Designing a minibinder against NADH-quinone oxidoreductase subunit E

The target is subunit E of NADH-quinone oxidoreductase from Rickettsia prowazekii: MNTKITNFTFAFDKKNLNLAETIIKKYPPEGKRSAILPLLDLAQRQNGGWLHVSAIEYVANMLEMPYMRAYEVATFYTMFNLNPIGKYHIQVCTTTPCWLRGSDNIMKICEKKLAIKHKETTKDQKFTLSEIECLGACVNAPVVQINDDYYEDLNEAKMEKLIEQYLNEFKSKMQNG

The starting design is a minibinder of 69 residues in three helices: GGESEAEQFLRDQAIIDRVQRLALRRARPSDEPRVLQLVYNNYMRYRKGKFKSPEEFAEFVVRVVRAHR

Predicted starting complex, target first:
């Protein structure tokens, strides 16, 4: 028995349980597995922006599907984070059209300024860096999403400035707080 | 009174679901995962008014899927 596992158990709180049941009811009983994406999304939101394996298992049980099938969904869709993420999740679009317009340079700048790679989080837990496919904004590439904000038509200088703005905000809050 | 976090979540999911269904009617079955992911990836742009209707958003999704096969 692993004591670490027994200390980290996921369950929807009352509010989210009601939300999950409301969503499931939108589907016929034989089609309840269709609720997998919204339920994993809800679990991720409750768990601080990421999915621990216990959360995936909980949702799988709720939808009466095998754990491995739910895990496959959680790993296939890039909006799900399987490790803890930082306060600011920087997502760089590297779909081929964005790559041709210099998104690989944007990714390199992020890696250098933050000293982390794809799917890594800074030691201070402020930033997580991810490559993602297809934001659909190829006309305005390079495109980066930070949490809910989209930044388009980026270049190296703009990306450096953007990162510095977020870095300075954190340092200011730490000193004042 | 006003809108709660729970009500906003349900409204978001209802729009996401509607856009996915609209797009899937025009996409091949093999494109389903791309449709689902693209709608989630671009939903916040819809919230900010990038798309004027669920139909416009769905058409964008289908166009992207077809262009990036």
């Amino acid at each position: 028995m692993n004591t670490k596992i027994t200390n980290f158990t996921f369950a929807f709180d009352k509010k989210n349980l009601n939300l999950a049941e409301t969503i499931i009811k939108k589907y016929p009983p034989e089609g309840k597995r269709s609720a997998i994406l919204p339920l994993l999304d809800l679990a991720q939101r409750q768990n601080g922006g990421w999915l621990h394996v216990s959360a995936i298992e909980y949702v799988a049980n709720m939808l009466e599907m095998p754990y491995m099938r739910a895990y496959e969904v959680a790993t296939f869709y890039t909006m799900f984070n399987l490790n803890p993420i930082g306060k600011y999740h920087i997502q760089v679009c590297t779909t081929t059209p964005c790559w041709l317009r210099g998104s690989d340079n944007i990714m390199k700048i992020c890696e250098k300024k933050l000293a982390i790679k794809h799917k890594e989080t800074t030691k201070d837990q402020k930033f997580t860096l991810s490559e993602i496919e297809c934001l659909g904004a190829c006309v305005n590439a390079p495109v980066v999403q930070i949490n809910d904000d989209y930044y388009e038509d980026l270049n190296e200088a703009k990306m450096e400035k953007l990162i510095e703005q977020y870095l300075n905000e954190f340092k200011s809050k730490m000193q004042n707080g | 009174g006003g809108e709660s976090e729970a009500e906003q979540f349900l409204r978001d999911q209802a729009i996401i679901d509607r856009v996915q269904r609209l797009a899937l009617r025009r996409a091949r079955p093999s494109d389903e995962p791309r449709v689902l992911q693209l709608v989630y990836n671009n939903y916040m742009r819809y919230r900010k008014g990038k798309f004027k209707s669920p139909e416009e958003f769905a058409e964008f999704v289908v166009r992207v899927v077809r262009a990036h096969r």

Every structure and outcome here comes from computation, and none has been measured experimentally.

On binder helix 1, Ala6, Phe9 and Leu10 cover a hydrophobic target patch around Leu19 and Ile23. Helix 2 lays Leu36, Gln37 and Tyr40 across the target's Leu37 and its loop from Tyr77 to Met79, then forms salt bridges from Arg45 and Lys48 to target Glu152 and Asp149. Helix 3 rests Phe60, Val64 and His68 on target Gly136, Cys134 and Pro97, respectively. Each design is built on the best so far, called the current lead, which at first is the starting design.

1. Summary for A6L, Q37A, F60V and H68M: a large predicted setback. In the current lead, these positions touch target Leu19, Thr78, Gly136 and Pro97, respectively. No reliable bound arrangement emerges, so the new contacts are unknown. Alanine cannot supply glutamine's side-chain hydrogen bonds to target Thr78, and valine offers less surface than phenylalanine, but any of the substitutions could be responsible.

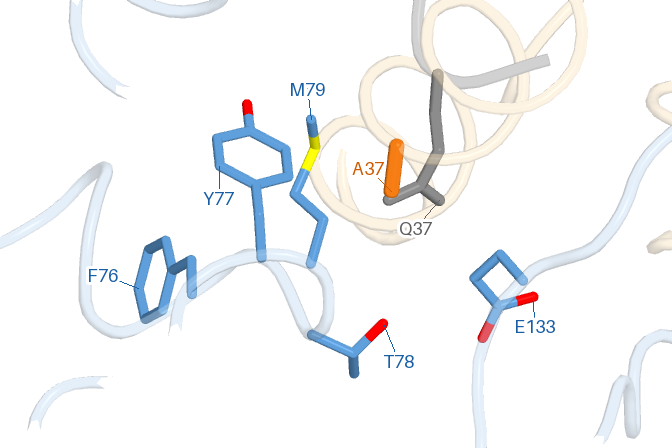
Q37A beside target Tyr77, Thr78 and Met79, with the old side chain in gray, the new one in orange and target residues in blue. Only one of the repeated predictions is pictured each time, with dashes for its possible hydrogen bonds; the description keeps to bonds found in a majority of the models.

2. In this model, Y40I with V64N appears to leave the binder far worse at binding the target. Binder Tyr40 spans target Leu37, Asp41 and Met79, whereas isoleucine reaches only Met79. Asn64 gives up valine's packing against target Cys134 and merely grazes Leu135 and Gly136 beside it. Lost packing at either site or both plausibly explains the decline.

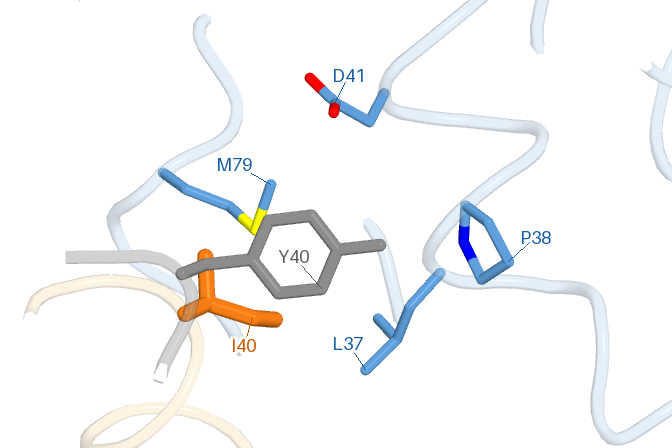
Y40I with target Leu37, Pro38, Asp41 and Met79.

3. On this prediction, Q13V, D17W, N41L and F60N would make binding weaker. Val13 loses glutamine's hydrogen bond to target Asp41, and Asn60 hardly reaches target Gly136. Trp17 adds packing against target Lys26 and Tyr27, while Leu41 keeps its backbone hydrogen bond to target Tyr150. The added packing apparently fails to repay the losses.

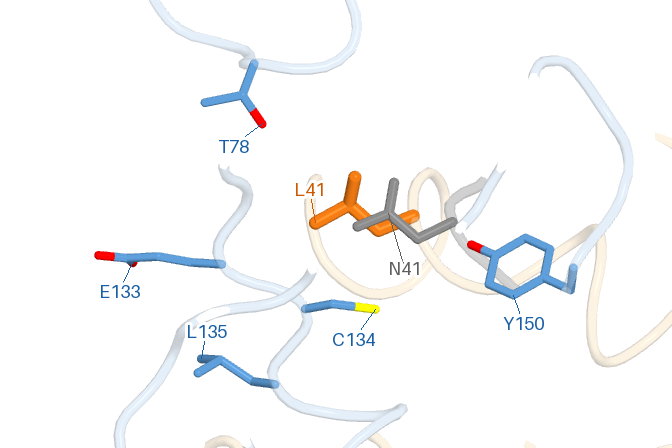
N41L with target Thr78, Cys134, Leu135 and Tyr150.

4. Summary for Q37E with N41A: a neutral change in predicted binding. Glu37 preserves glutamine's hydrogen bonds to target Thr78 and adds another to the backbone of target Met79. Ala41 still bonds to target Tyr150, since that interaction uses the binder's backbone. With the local contacts largely intact, little change is reasonable. Neither substitution is kept.

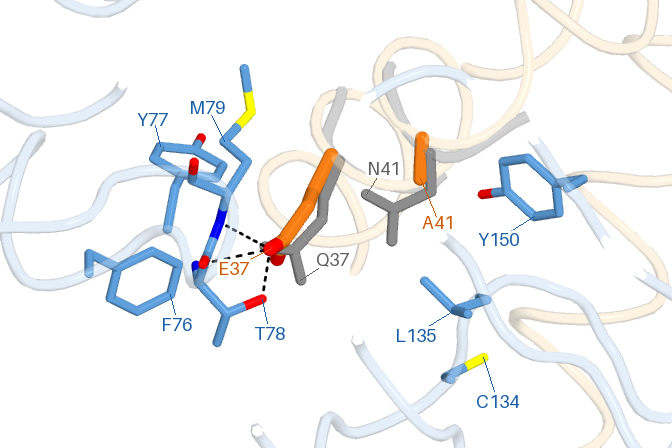
Q37E and N41A with target Tyr77, Thr78, Met79 and Tyr150.

5. In this model, N42M with F60T appears to leave the binder much worse at binding. In the current lead, Asn42 skims the target loop from Cys134 to Gly136, and Phe60 lies against that glycine. The new design cannot be placed with confidence. Glycine leaves backbone exposed for a flat ring to cover, so losing Phe60 may matter, although Met42 could also be responsible.

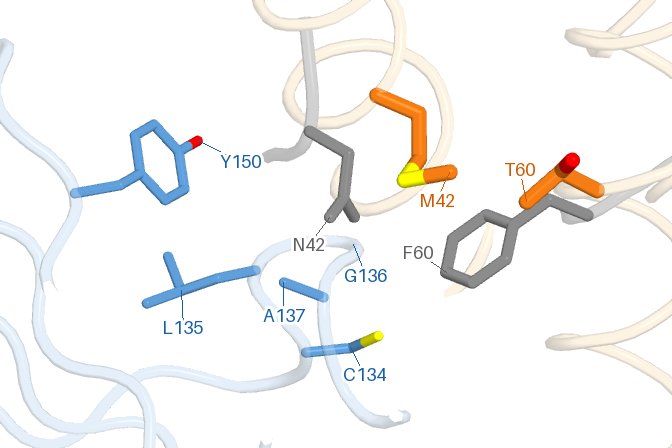
N42M and F60T with target Cys134, Leu135, Gly136 and Tyr150.

6. On this prediction, L10K with Y40L would make binding far weaker. Leu10 normally sits among target Leu19, Thr22 and Ile23, and Tyr40 reaches from target Leu37 to Met79. There is no dependable complex to inspect. A charge in a mostly hydrophobic patch and the loss of a broad ring are both plausible causes.

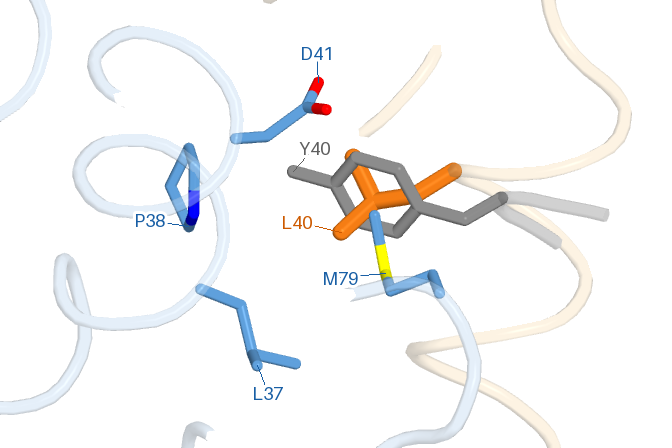
Y40L with target Leu37, Pro38, Asp41 and Met79.

7. Summary for L36F with R45K: a predicted improvement. Phe36 touches target Leu37 and Tyr77, as leucine does, and its larger ring may cover them more fully. Lys45 keeps the packing against target Tyr150 and the salt bridge to Glu152, but loses arginine's hydrogen bond to the backbone of target Leu135. Phe36 looks the likelier contributor, though it is not tested alone. This design becomes the current lead.

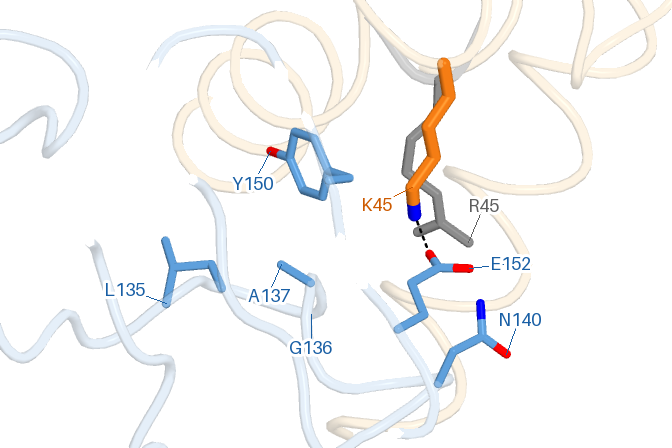
R45K with target Leu135, Tyr150 and Glu152.

8. In this model, A27L with K45R appears to leave the binder slightly better at binding. Restoring arginine recovers the hydrogen bond to the backbone of target Leu135, while binder position 27, in a loop, has no lasting target contact before or after. Binder Tyr43 also gains a hydrogen bond to the target's own Arg45. These bonds may explain the small gain. The current lead now carries L36F and A27L.

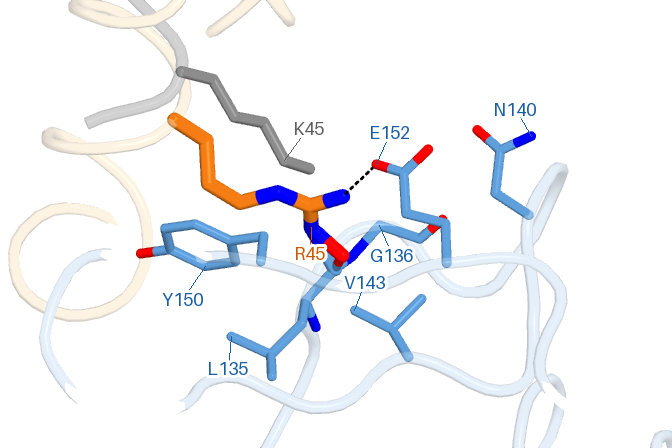
K45R with target Leu135, Tyr150 and Glu152.

9. On this prediction, F36E with N41K would make binding essentially no different. Glu36 retains contact with target Leu37 and Tyr77 and hydrogen bonds to the tyrosine. Lys41 adds packing against target Met79 and Leu135 and a hydrogen bond to target Gln91. However, binder Gln37 loses its packing and side-chain bond with target Thr78, which may cancel the gains. The current lead stays.

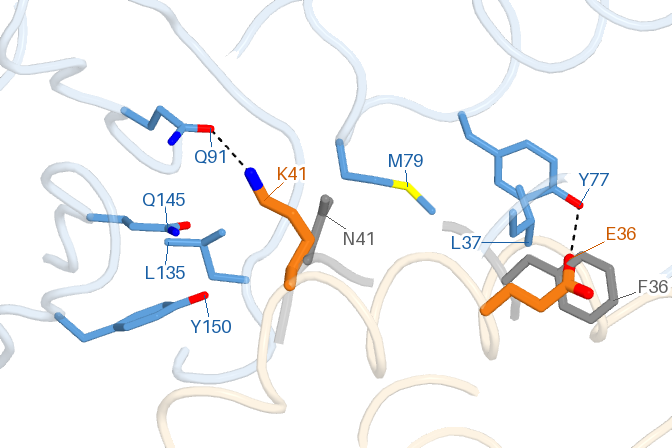
N41K and F36E with target Leu37, Tyr77, Met79, Gln91 and Leu135.

10. Summary for L22A with E32R: a neutral change in the model. Neither position holds a steady contact with the target, with either the old or the new side chain, which fits the result. Binder Gln37 and Asn41 pick up contacts with target Cys134 without evident benefit, and the design is set aside.

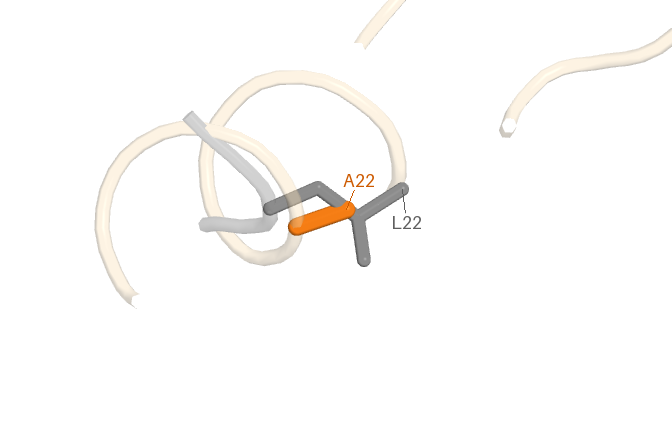
L22A, with no target residue near enough to draw.

11. In this model, D17E with F36E appears to leave the binder no better or worse at binding. Glu17 keeps the salt bridge that Asp17 makes with target Lys26, and Glu36 again packs against target Leu37 and Tyr77 while bonding to the latter. That hydrogen bond may compensate for the missing ring. Neither substitution is carried forward.

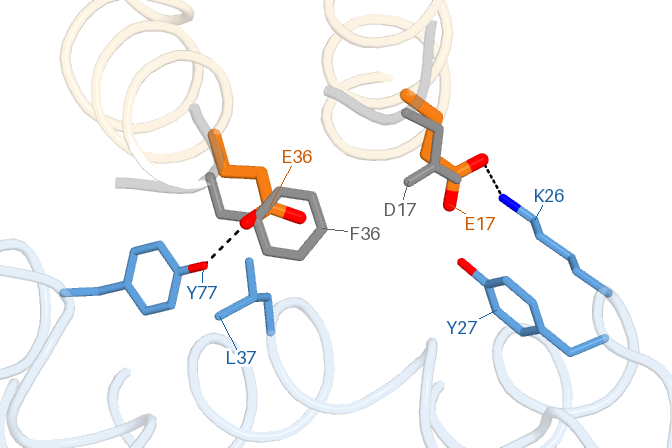
F36E and D17E with target Lys26, Tyr27, Leu37 and Tyr77.

12. On this prediction, R18E, E32R, V39G and R69Q would leave binding about the same. None of these positions engages the target consistently before or after. Elsewhere, binder Gln13 gains a hydrogen bond to target Asp41 and binder Gln37 loses packing against target Thr78, among shifts that seem to balance. The current lead is unchanged.

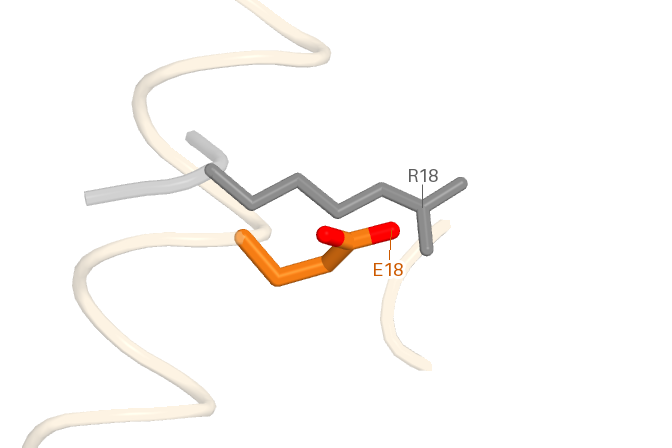
R18E, with no target residue close enough to show.

13. Summary for N41W with R45L: a large setback for predicted binding. Trp41 presses against target Met79, Gln91 and Ile132, but its backbone no longer bonds to target Tyr150. Leu45 still touches that tyrosine, yet cannot reproduce arginine's salt bridge to target Glu152 or hydrogen bond to Leu135. Binder Lys48 also loses its salt bridge to target Asp149. Hydrophobic bulk seems a poor exchange for this polar network.

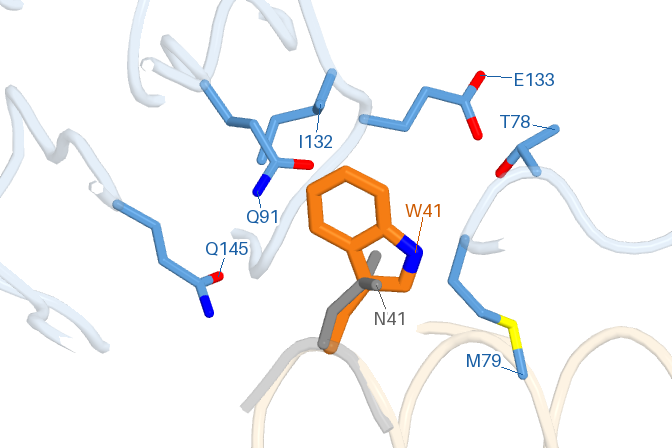
N41W with target Met79, Gln91 and Ile132.

14. In this model, D17Q with N42L appears to leave binding much as it is. Gln17 trades the salt bridge with target Lys26 for a hydrogen bond to target Tyr27. Leu42 settles against target Leu135, which asparagine only brushes, while binder Asn41 loses its backbone bond to target Tyr150. The exchanges apparently even out, and the current lead stays.

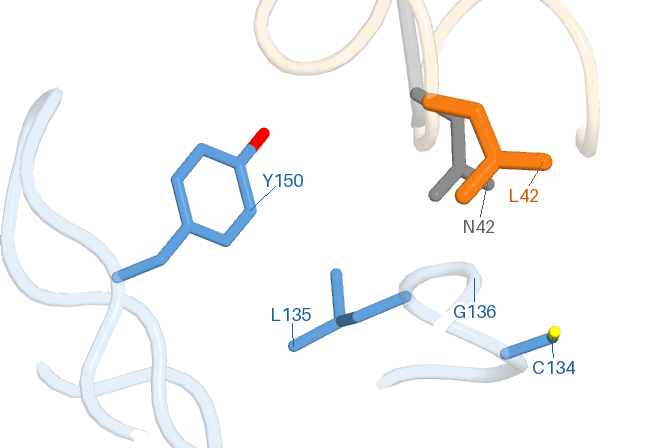
N42L with target Cys134, Leu135, Gly136 and Tyr150.

15. On this prediction, R34M with N41F would make binding weaker. Binder position 34 makes only glancing contact either way. Phe41 lies against target Thr78 and loses the backbone bond to target Tyr150, while binder Gln37 stops packing against target Tyr77 and Thr78. As in design 13, a large ring at position 41 may disturb the seating of helix 2.

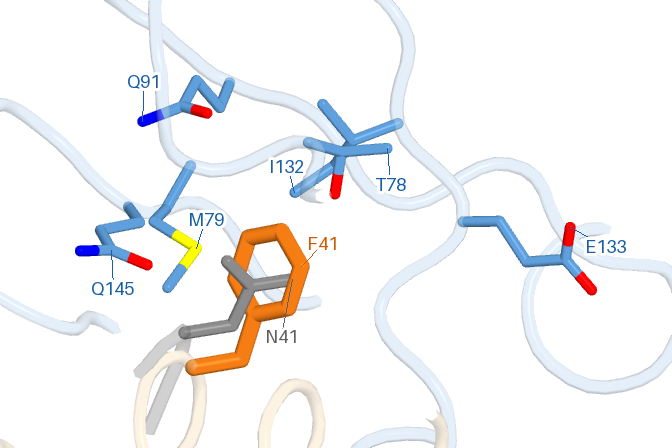
N41F with target Thr78, Met79 and Ile132.

16. Summary for D17E with M44W: a predicted setback. Glu17 retains the salt bridge to target Lys26 and adds a hydrogen bond to target Tyr27. Where Met44 touches target Asp148 and Tyr150, tryptophan leaves Asp148, reaches target Val143 and hydrogen bonds to target Gln145. Binder Asn41 and Tyr43 lose their bonds to target Tyr150 and Arg45. Since D17E is tolerated in design 11, tryptophan's bulk is the likelier cause.

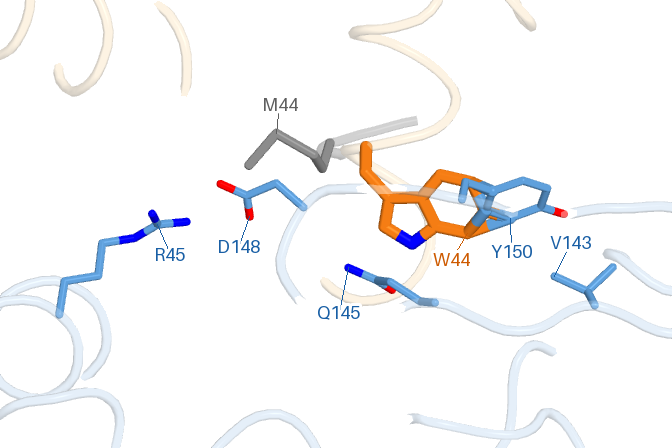
M44W with target Val143, Gln145, Asp148 and Tyr150.

17. In this model, E3P, R18E, E32R and V39G appear to leave the binder better at binding the target. None of these positions has a persistent target contact before or after. Binder Asn41 gains a hydrogen bond to the backbone of target Glu133, but that also occurs in neutral designs, so the contacts do not explain the gain. Comparison with design 12 points to introducing Pro3, retaining Arg69, or both. This design becomes the current lead.

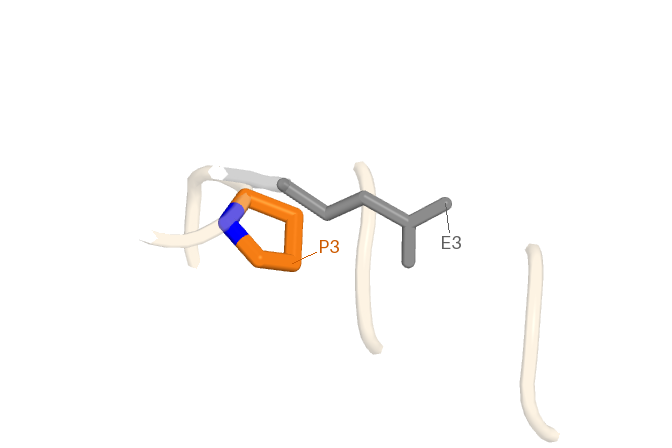
E3P, with no target residue near enough to draw.

Design 17 is the best overall, and its predicted binding is far better than that of the starting design. It carries E3P, R18E, A27L, E32R, L36F and V39G.

Its sequence is: GGPSEAEQFLRDQAIIDEVQRLALRRLRPSDRPRVFQLGYNNYMRYRKGKFKSPEEFAEFVVRVVRAHR

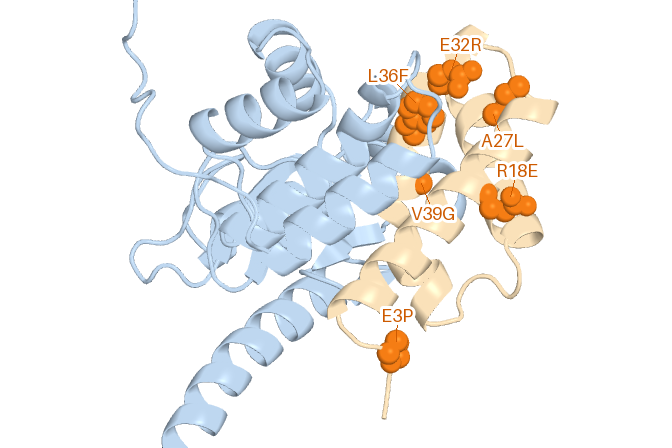
The whole final complex, with the target in pale blue, the binder in pale orange and side chains that differ from the start as orange spheres.

What does this target want from a binder? The predictions favor keeping a mixed surface of hydrophobic packing and well-placed polar groups. On helix 1, that means nonpolar Ala6, Phe9 and Leu10 over the target patch around Leu19 and Ile23, with an acidic or amide side chain at position 17 near target Lys26 and Tyr27. On helix 2, they favor Phe36 against target Leu37 and Tyr77, although glutamate is tolerated there, a hydrogen-bonding glutamine or glutamate at position 37 for target Thr78, and the broad ring of Tyr40. Farther along, they favor flexible Met44 and positive charges at binder positions 45 and 48, facing target Glu152 and Asp149. On helix 3, they favor keeping Phe60 over target Gly136.

The predictions disfavor smaller replacements for binder Tyr40 or Phe60, a positive charge at position 10, large hydrophobic residues at 41, tryptophan at 44 and leucine at 45. Each of these lessons is inferred from substitutions made in combination. Across the modelled designs, new contacts seldom help when established ones are lost, and positions away from the interface can matter too.